# Nanobody mutations against a Pseudomonas DUF1652 protein

The target is a DUF1652 domain-containing protein from Pseudomonas, and the binder is a nanobody (VHH).

Target sequence: MMTLGLCSLELRNIIECAFLPAHCTCTLAPDQSLTVQVTDPVTGQVELMVTGISTDRLNSSRAISVLISELRQDLEHNRTTFPHALAG

Starting nanobody: EVQLVESGGGLVKPGGSLRLSCAASGFTFSSYLMAWFRQAPGKEREFVSAIDRGGNTFYVDSVKGRFTISRDNAKNSLYLQMNSLRAEDTAVYYCAASRTNKIGPRYIDYWGQGTLVTVSS

Here is the predicted structure of the unmutated complex.
Amino acid sequence: MMTLGLCSLELRNIIECAFLPAHCTCTLAPDQSLTVQVTDPVTGQVELMVTGISTDRLNSSRAISVLISELRQDLEHNRTTFPHALAG
Amino acid sequence: EVQLVESGGGLVKPGGSLRLSCAASGFTFSSYLMAWFRQAPGKEREFVSAIDRGGNTFYVDSVKGRFTISRDNAKNSLYLQMNSLRAEDTAVYYCAASRTNKIGPRYIDYWGQGTLVTVSS
């Protein structure tokens, strides 16, 4: 059941704090996968949501750091979207 | 050719209900995360709800408890049941598909043309 090196609350806190001052909400879905949602604190809009993150693979500090780095890259990519780039 | 065709929009009184549908074709529907976005006049398009490949559902806080997203992979269809509608729900609602498990402007691969929902007394 709890085979991770971290409990789910500890894992969620680490991820949520990594995105301050943006509002990050990390929740456990019914299938035991992790969902990360990042909301712009100014506009209130969801800037990034990633679902289906396997908690089985988050069993080391390195794996958690890689996940955070990937989420930060995704968030930065979304924030650099140009106004004219979204055709269709 | 990929198509996402929304339907079910219309005029409804506050407190009323509508059920939106999105018929998908041209891609492997069951392999995609599906989502609804909406855009009110003069506002940016905003996330409303999503359902991933495993059937997990997600909602923006303002619609939780009122809206229910669902999918039928056999019919290549996405649905949004909207209950207890409010004037602030007035918007064009868009069906959206992502080949990833990510939601953001650059992760939506396909958009529908939209269906108008008007909530007015």

The site on the target spans strand residues including Thr35, Met49 and Val50, loop residues including Asp31, Val46 and Thr51, and a helical stretch carrying Asp74, His77 and Asn78. Numbering is sequential along each chain and follows no antibody scheme.

Every structure and effect described here is computed, and none is confirmed by experiment. Each mutant is made from and compared with the baseline, the best design up to that point.

## G54A and F58N

Do G54A and F58N improve the fit to the target?

Result: Yes, predicted binding improves, and this mutant becomes the baseline. In CDR2, Gly54 has no steady contact, while Ala54 grazes target Asp31. Phe58 lies against target Thr35, Met49 and Thr51, whereas Asn58 keeps only Met49. The aromatic ring may fit this surface poorly, but the gain cannot be assigned to either mutation alone.

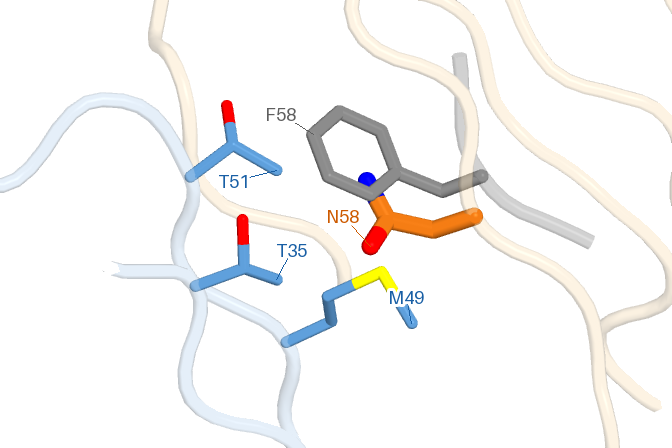
F58N near target Thr35, Met49 and Thr51, with the old side chain in gray, the new one in orange and target residues in blue. Dashes in these pictures mark polar contacts in a single prediction; the discussion ignores those that don't recur across predictions.

## K102Y and Y107N

Is the mutant with K102Y and Y107N expected to keep, gain or lose binding?

Result: It is likely to lose a great deal, and the baseline stays. In CDR3, Lys102 rests on target Val50 and forms a salt bridge with target Asp74, to which the binder's Tyr107 also hydrogen-bonds. The mutant has no reliably predicted placement, plausibly because the acidic side chain loses both partners at once.

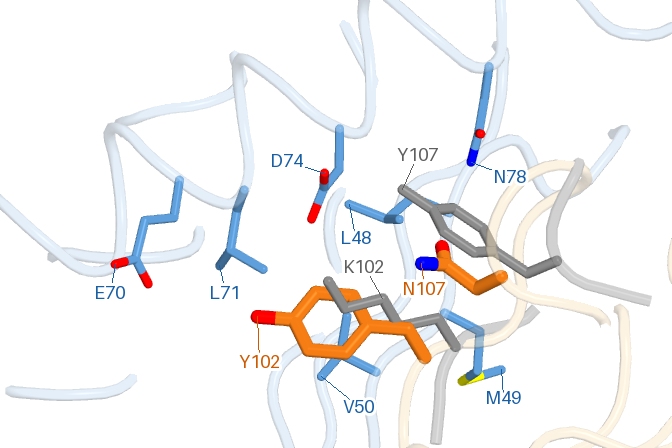
K102Y and Y107N near target Val50, Asp74 and Asn78.

## L33S and D52L

Should the combination of L33S and D52L be avoided?

Result: Yes, predicted binding drops sharply. Leu33 in CDR1 brushes target Thr51, and Asp52 in CDR2 hydrogen-bonds to it. A leucine side chain at position 52 cannot make that bond, which may contribute, though the mutant complex is too uncertain to show new contacts.

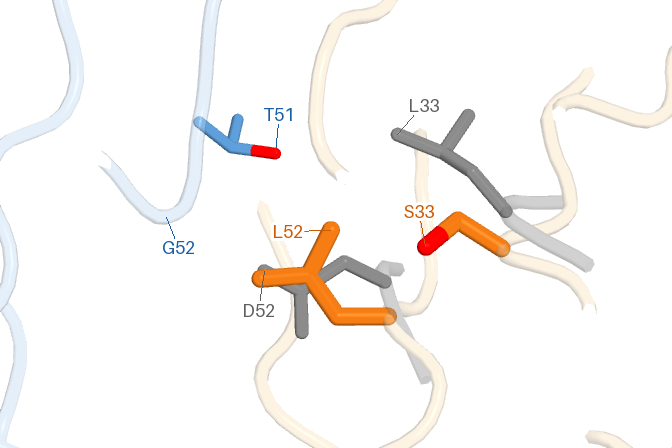
D52L and L33S beside target Thr51 and Gly52.

## L33F and I103E

Do L33F and I103E make the interface more complementary?

Result: No, modelled binding is far worse. In the baseline, Leu33 just reaches target Thr51, while Ile103 in CDR3 pairs its backbone with that of target Met49 and packs against the residue. No dependable arrangement emerges for the mutant. A charged glutamate probably suits the nonpolar methionine badly, although Phe33 may share the blame.

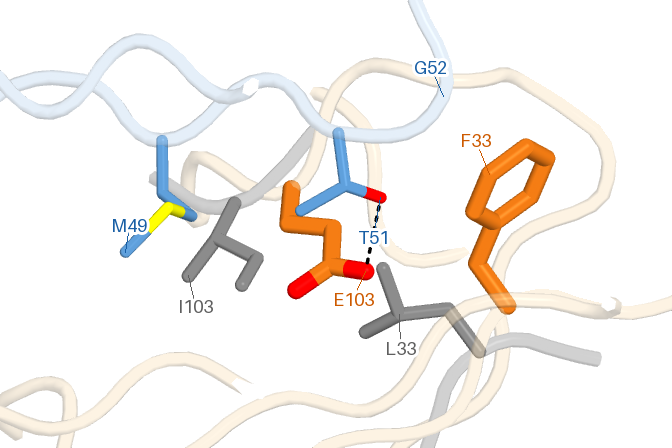
I103E and L33F with target Met49, Thr51 and Gly52.

## N56M and R106D

Would a mutant carrying N56M and R106D keep, gain or lose binding?

Result: It is likely to lose binding. Asn56 in CDR2 hydrogen-bonds to target Asp31, whereas Met56 only skims target Ala29. In CDR3, Asp106 contacts target His77 and Thr81 as Arg106 does, adding a hydrogen bond to His77. The binder's Pro105 moves from target Asn78 to Thr81, and its Ile103 gains a backbone bond to Asn78. The lost Asp31 bond or the charge reversal may outweigh these additions.

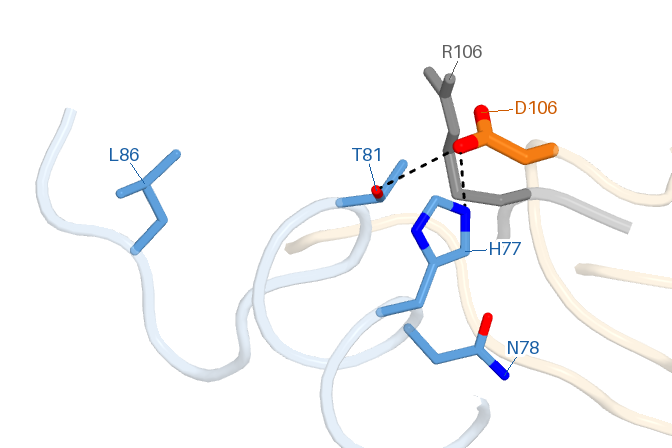
R106D among target His77, Asn78, Thr81 and Leu86.

## Y59H

Should Y59H be avoided?

Result: Not necessarily; it is predicted to be about neutral, and it is not carried forward. Tyr59 in CDR2 makes no lasting contact, and His59 comes only just within reach of target Gln37. This side chain seems too peripheral to matter much.

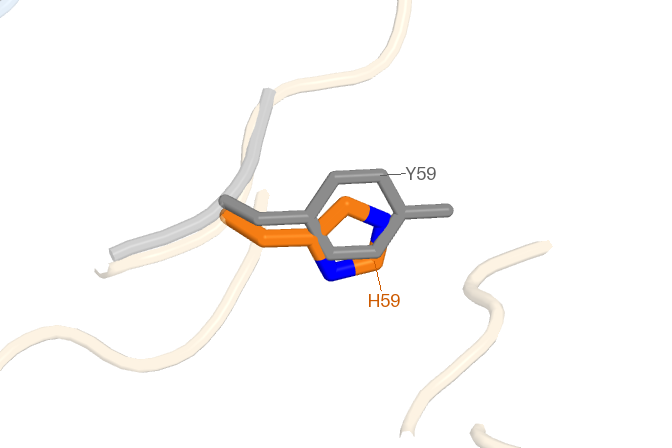
Y59H, with no target residue close enough to be drawn.

## I103V

Does I103V improve complementarity with the target?

Result: Yes, predicted binding improves, and Val103 joins the baseline. Like isoleucine, valine pairs backbone to backbone with target Met49 and packs against it, so the contacts do not explain the gain. Both are β-branched and favor an extended backbone, and valine, one carbon smaller, may simply sit more comfortably.

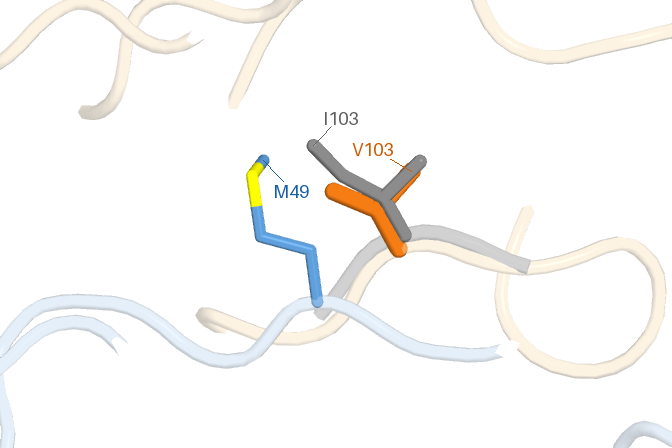
I103V next to target Met49.

## N58F and Y107F

Is binding expected to hold, rise or fall with N58F and Y107F?

Result: It is likely to fall. Phe58 again spreads from target Met49 onto Thr35 and Thr51. Phe107 packs against target Leu48, Asp74 and Asn78, but leaves His77 and lacks the hydroxyl that bonds to Asp74. Elsewhere, binder Val60 loses contact with target Val46, and binder Asn101 loses a hydrogen bond to the target's Thr51 backbone. Either mutation could be responsible.

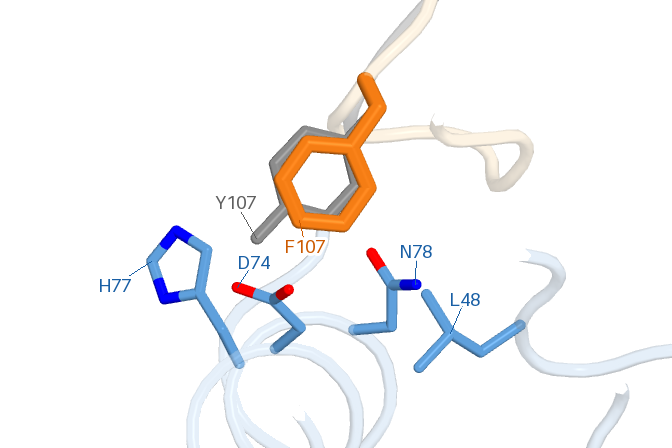
Y107F with target Leu48, Asp74, His77 and Asn78.

## D52G and N101D

Should D52G together with N101D be avoided?

Result: Yes, computed binding drops steeply. Asp52 and the CDR3 residue Asn101 both pack against and hydrogen-bond to target Thr51, and Asn101 also pairs with it backbone to backbone. Glycine removes one side chain, while aspartate replaces the other's hydrogen-donating amide with a negative charge. Disrupting this network may be why the mutant cannot be placed with confidence.

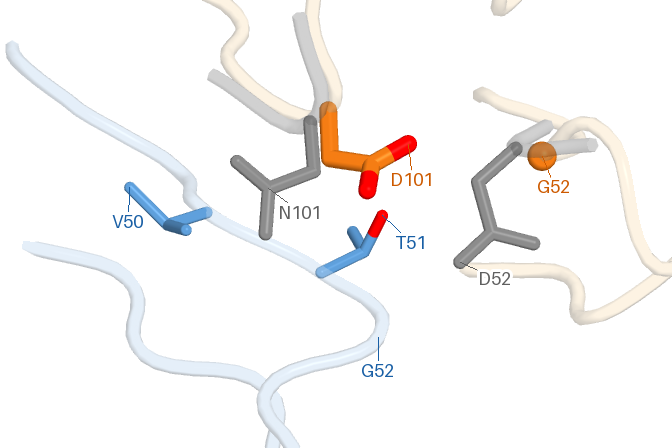
N101D and D52G near target Val50, Thr51 and Gly52.

## G104E and Y107P

Do G104E and Y107P give a better match to the target?

Result: No, predicted binding is much worse, and the modelled complex is unreliable. In the baseline's CDR3, Gly104 lightly touches target Asn78, and Tyr107 bonds to target Asp74 while lying along His77 and Asn78. Proline removes the ring and hydroxyl, and both mutations restrict the backbone, so the loop may also lose its shape.

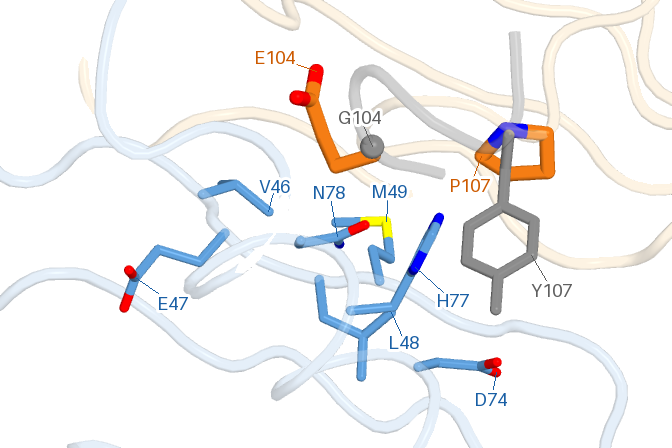
G104E and Y107P near target Glu47, Leu48, Asp74, His77 and Asn78.

## G104R and R106L

Is the mutant with G104R and R106L likely to keep, gain or lose binding?

Result: It is likely to lose binding. Arg104 forms a salt bridge with target Glu47, bonds to its backbone and packs against target Asn78. Leu106 also rests on Asn78, but gives up Arg106's backbone bond to that residue and its contact with target His77. The new salt bridge apparently fails to repay those losses, or the loss of glycine's flexibility.

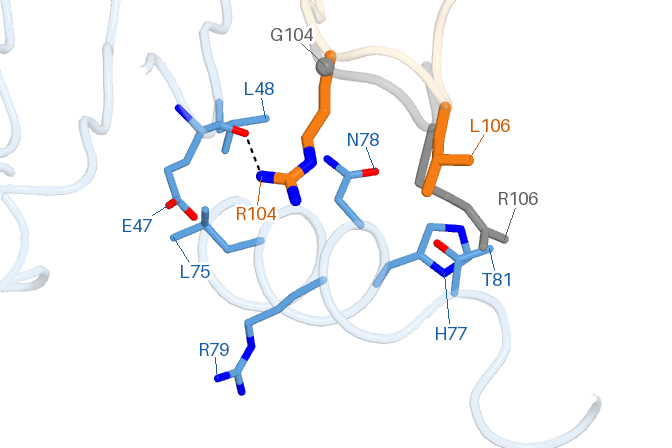
R106L and G104R with target Glu47, His77 and Asn78.

## N58H

Should N58H be avoided?

Result: Yes, predicted binding drops. Asn58 contacts only target Met49, while His58 also reaches Thr35 and Thr51, as phenylalanine does. This single mutation suggests that a ring suits the position less well than asparagine, even though it touches more of the target.

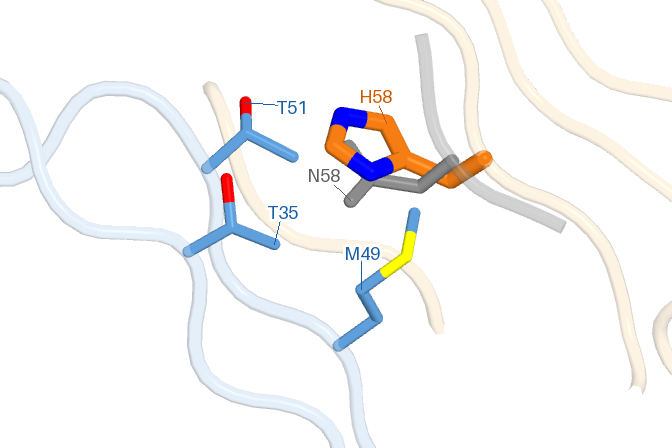
N58H beside target Thr35, Met49 and Thr51.

## R106Y and Y107N

Do R106Y and Y107N improve the fit at the interface?

Result: No, modelled binding worsens. Tyr106 stays against target His77 and hydrogen-bonds to it, but lacks Arg106's backbone bond to target Asn78. Asn107 merely grazes target Leu48, Asp74 and Asn78, losing Tyr107's packing and its bond to Asp74. The shorter side chain at 107 is a plausible cause, though it is not tested alone.

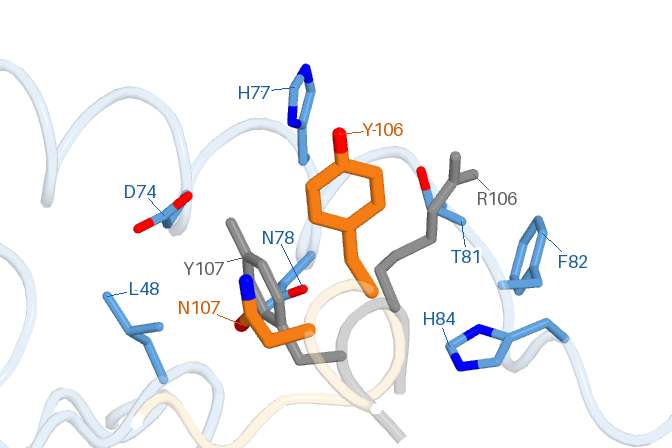
R106Y and Y107N near target Leu48, Asp74, His77 and Asn78.

## L33Q

Would the L33Q mutant keep, gain or lose binding?

Result: It is likely to lose heavily. Leu33 makes only glancing contact with target Thr51. Gln33 hydrogen-bonds to that threonine, but the binder's Asp52 loses both its bond and its packing there. Glutamine seems to displace a more valuable partner, so even a residue with little direct contact can matter.

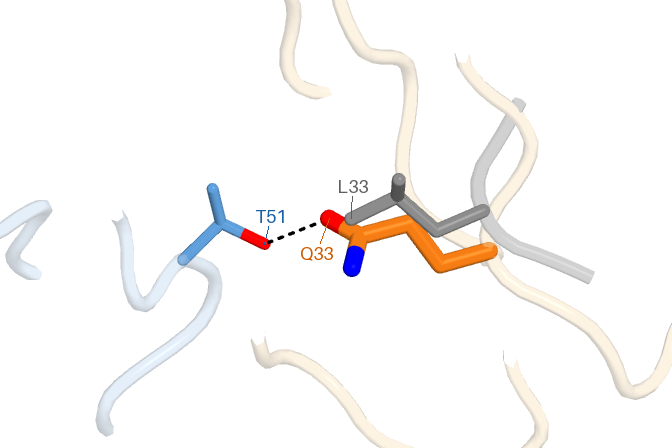
L33Q next to target Thr51.

## V103W and R106F

Should the pairing of V103W and R106F be avoided?

Result: Yes, predicted binding drops greatly. Trp103 keeps valine's contacts with target Met49 and makes a backbone bond to target Asn78. Phe106 keeps arginine's contacts and adds packing against Asn78. However, the nanobody shifts: its Tyr107 gains a bond to target His77, but its Phe47 leaves target Val46 and its Asp52 leaves target Thr51. The bulky tryptophan may be pushing the binder out of position.

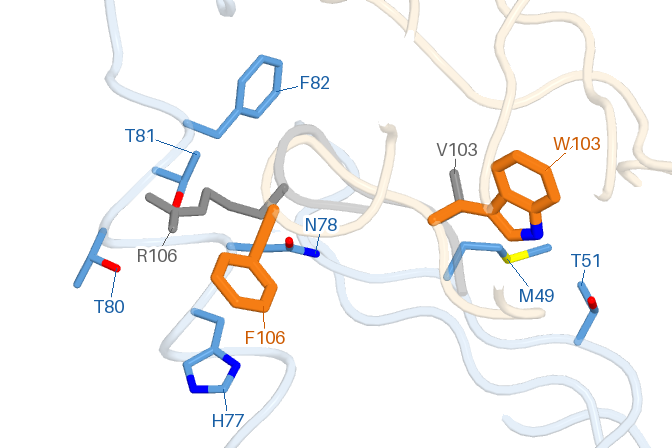
R106F and V103W with target Met49, Thr51, His77 and Asn78.

## A54E and R106Y

Do A54E and R106Y improve complementarity?

Result: Yes, predicted binding improves, and both enter the baseline. Glu54, like alanine, only brushes target Asp31. Tyr106 keeps arginine's contact with target His77 and its backbone bond to Asn78, and now packs against Asn78 too. Binder Pro105 gains contact with target Thr81, and binder Tyr107 gains a bond to His77. The contacts point to a closer fit along the helix, but neither mutation is tested alone.

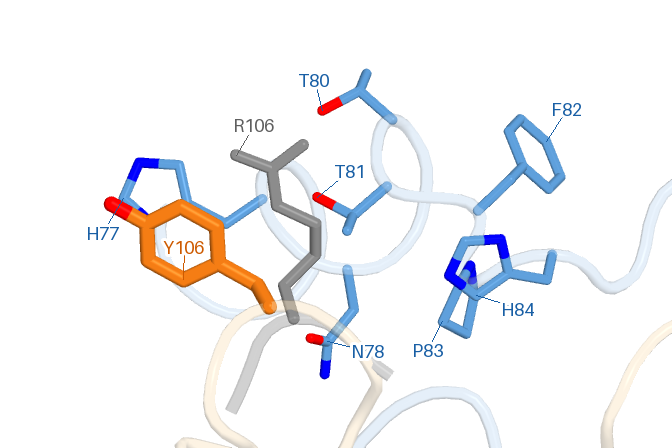
R106Y among target His77, Asn78, Thr81 and Pro83.

## N58I

Is N58I expected to preserve, strengthen or weaken binding?

Result: It is likely to weaken it. Ile58 keeps asparagine's contact with target Met49 and adds Thr35. As with histidine and phenylalanine, reaching Thr35 accompanies a poorer prediction, so a compact, neutral amide may suit this spot better.

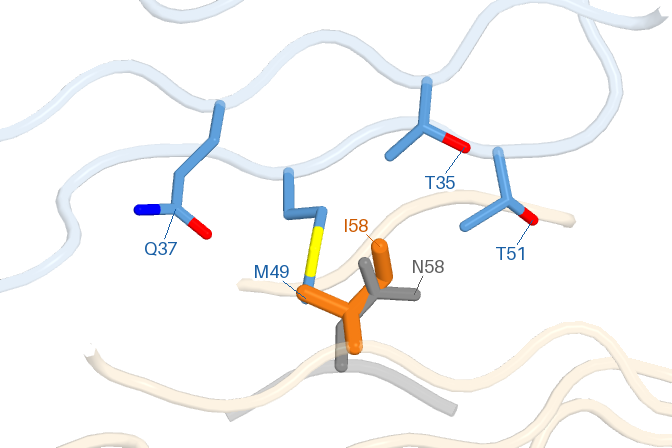
N58I near target Thr35, Gln37, Met49 and Thr51.

## N58D and Y106Q

Should N58D with Y106Q be avoided?

Result: Yes, computed binding drops by a wide margin. Asp58 stays on target Met49, adds Thr35 and bonds to Gln37, as does the backbone of binder Tyr59. Gln106 bonds to target His77 but loses tyrosine's contacts with Asn78. Binder Val103 and Tyr107 lose their bonds to target Asn78 and His77 respectively, and binder Pro105 trades target Thr81 for Phe82. A looser fit along the helix, the new charge at 58, or both may explain the drop.

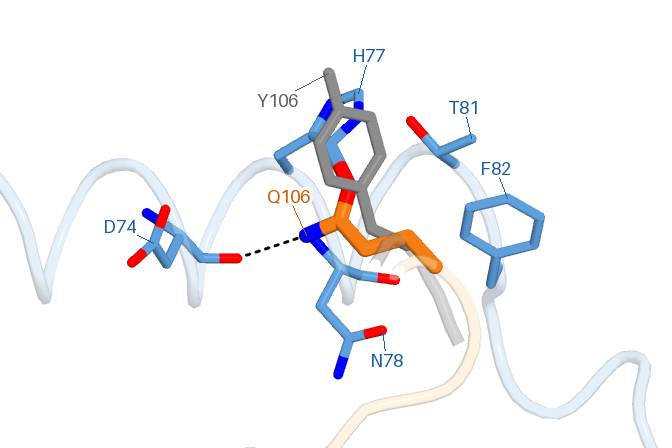
Y106Q with target His77, Asn78, Thr81 and Phe82.

## The final design

The best design overall is the baseline reached with A54E and R106Y. It differs from the start by G54E, F58N, I103V and R106Y, and it is predicted to bind far better, with a confidently modelled interface.

Final sequence: EVQLVESGGGLVKPGGSLRLSCAASGFTFSSYLMAWFRQAPGKEREFVSAIDREGNTNYVDSVKGRFTISRDNAKNSLYLQMNSLRAEDTAVYYCAASRTNKVGPYYIDYWGQGTLVTVSS

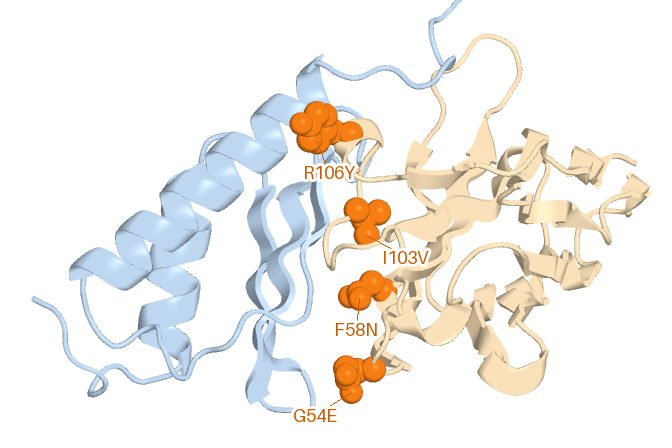
The whole final complex, with the target in pale blue, the binder in pale orange and side chains that differ from the start as orange spheres.

## What does this target want from a binder?

The predictions favor a CDR3 that pairs with the target's backbone and also covers its helix. Binder Asn101 pairs with target Thr51, and a small, branched, nonpolar Val103 pairs with target Met49. Target Asp74 is met by a positive Lys102 and the hydroxyl of Tyr107. The binder's Pro105 and aromatic Tyr106 complete the cover around target His77, Asn78 and Thr81.

Outside CDR3, the favored binder keeps Asp52 bonded to target Thr51, with a nonpolar Leu33 nearby, and places a neutral Asn58 on target Met49. Its framework residues Glu46, Phe47 and Val60 rest against the target loop at Gln45 and Val46. Binder positions 54 and 59 look more tolerant.

The predictions argue most directly against glutamine at binder position 33 and histidine or isoleucine at 58. With less certainty, since the mutations come in pairs, they disfavor bulk or charge at 103, charged replacements for Gly104, and removal of the polar partners of target Thr51 and Asp74. An added contact tends not to pay when it costs one of these existing interactions.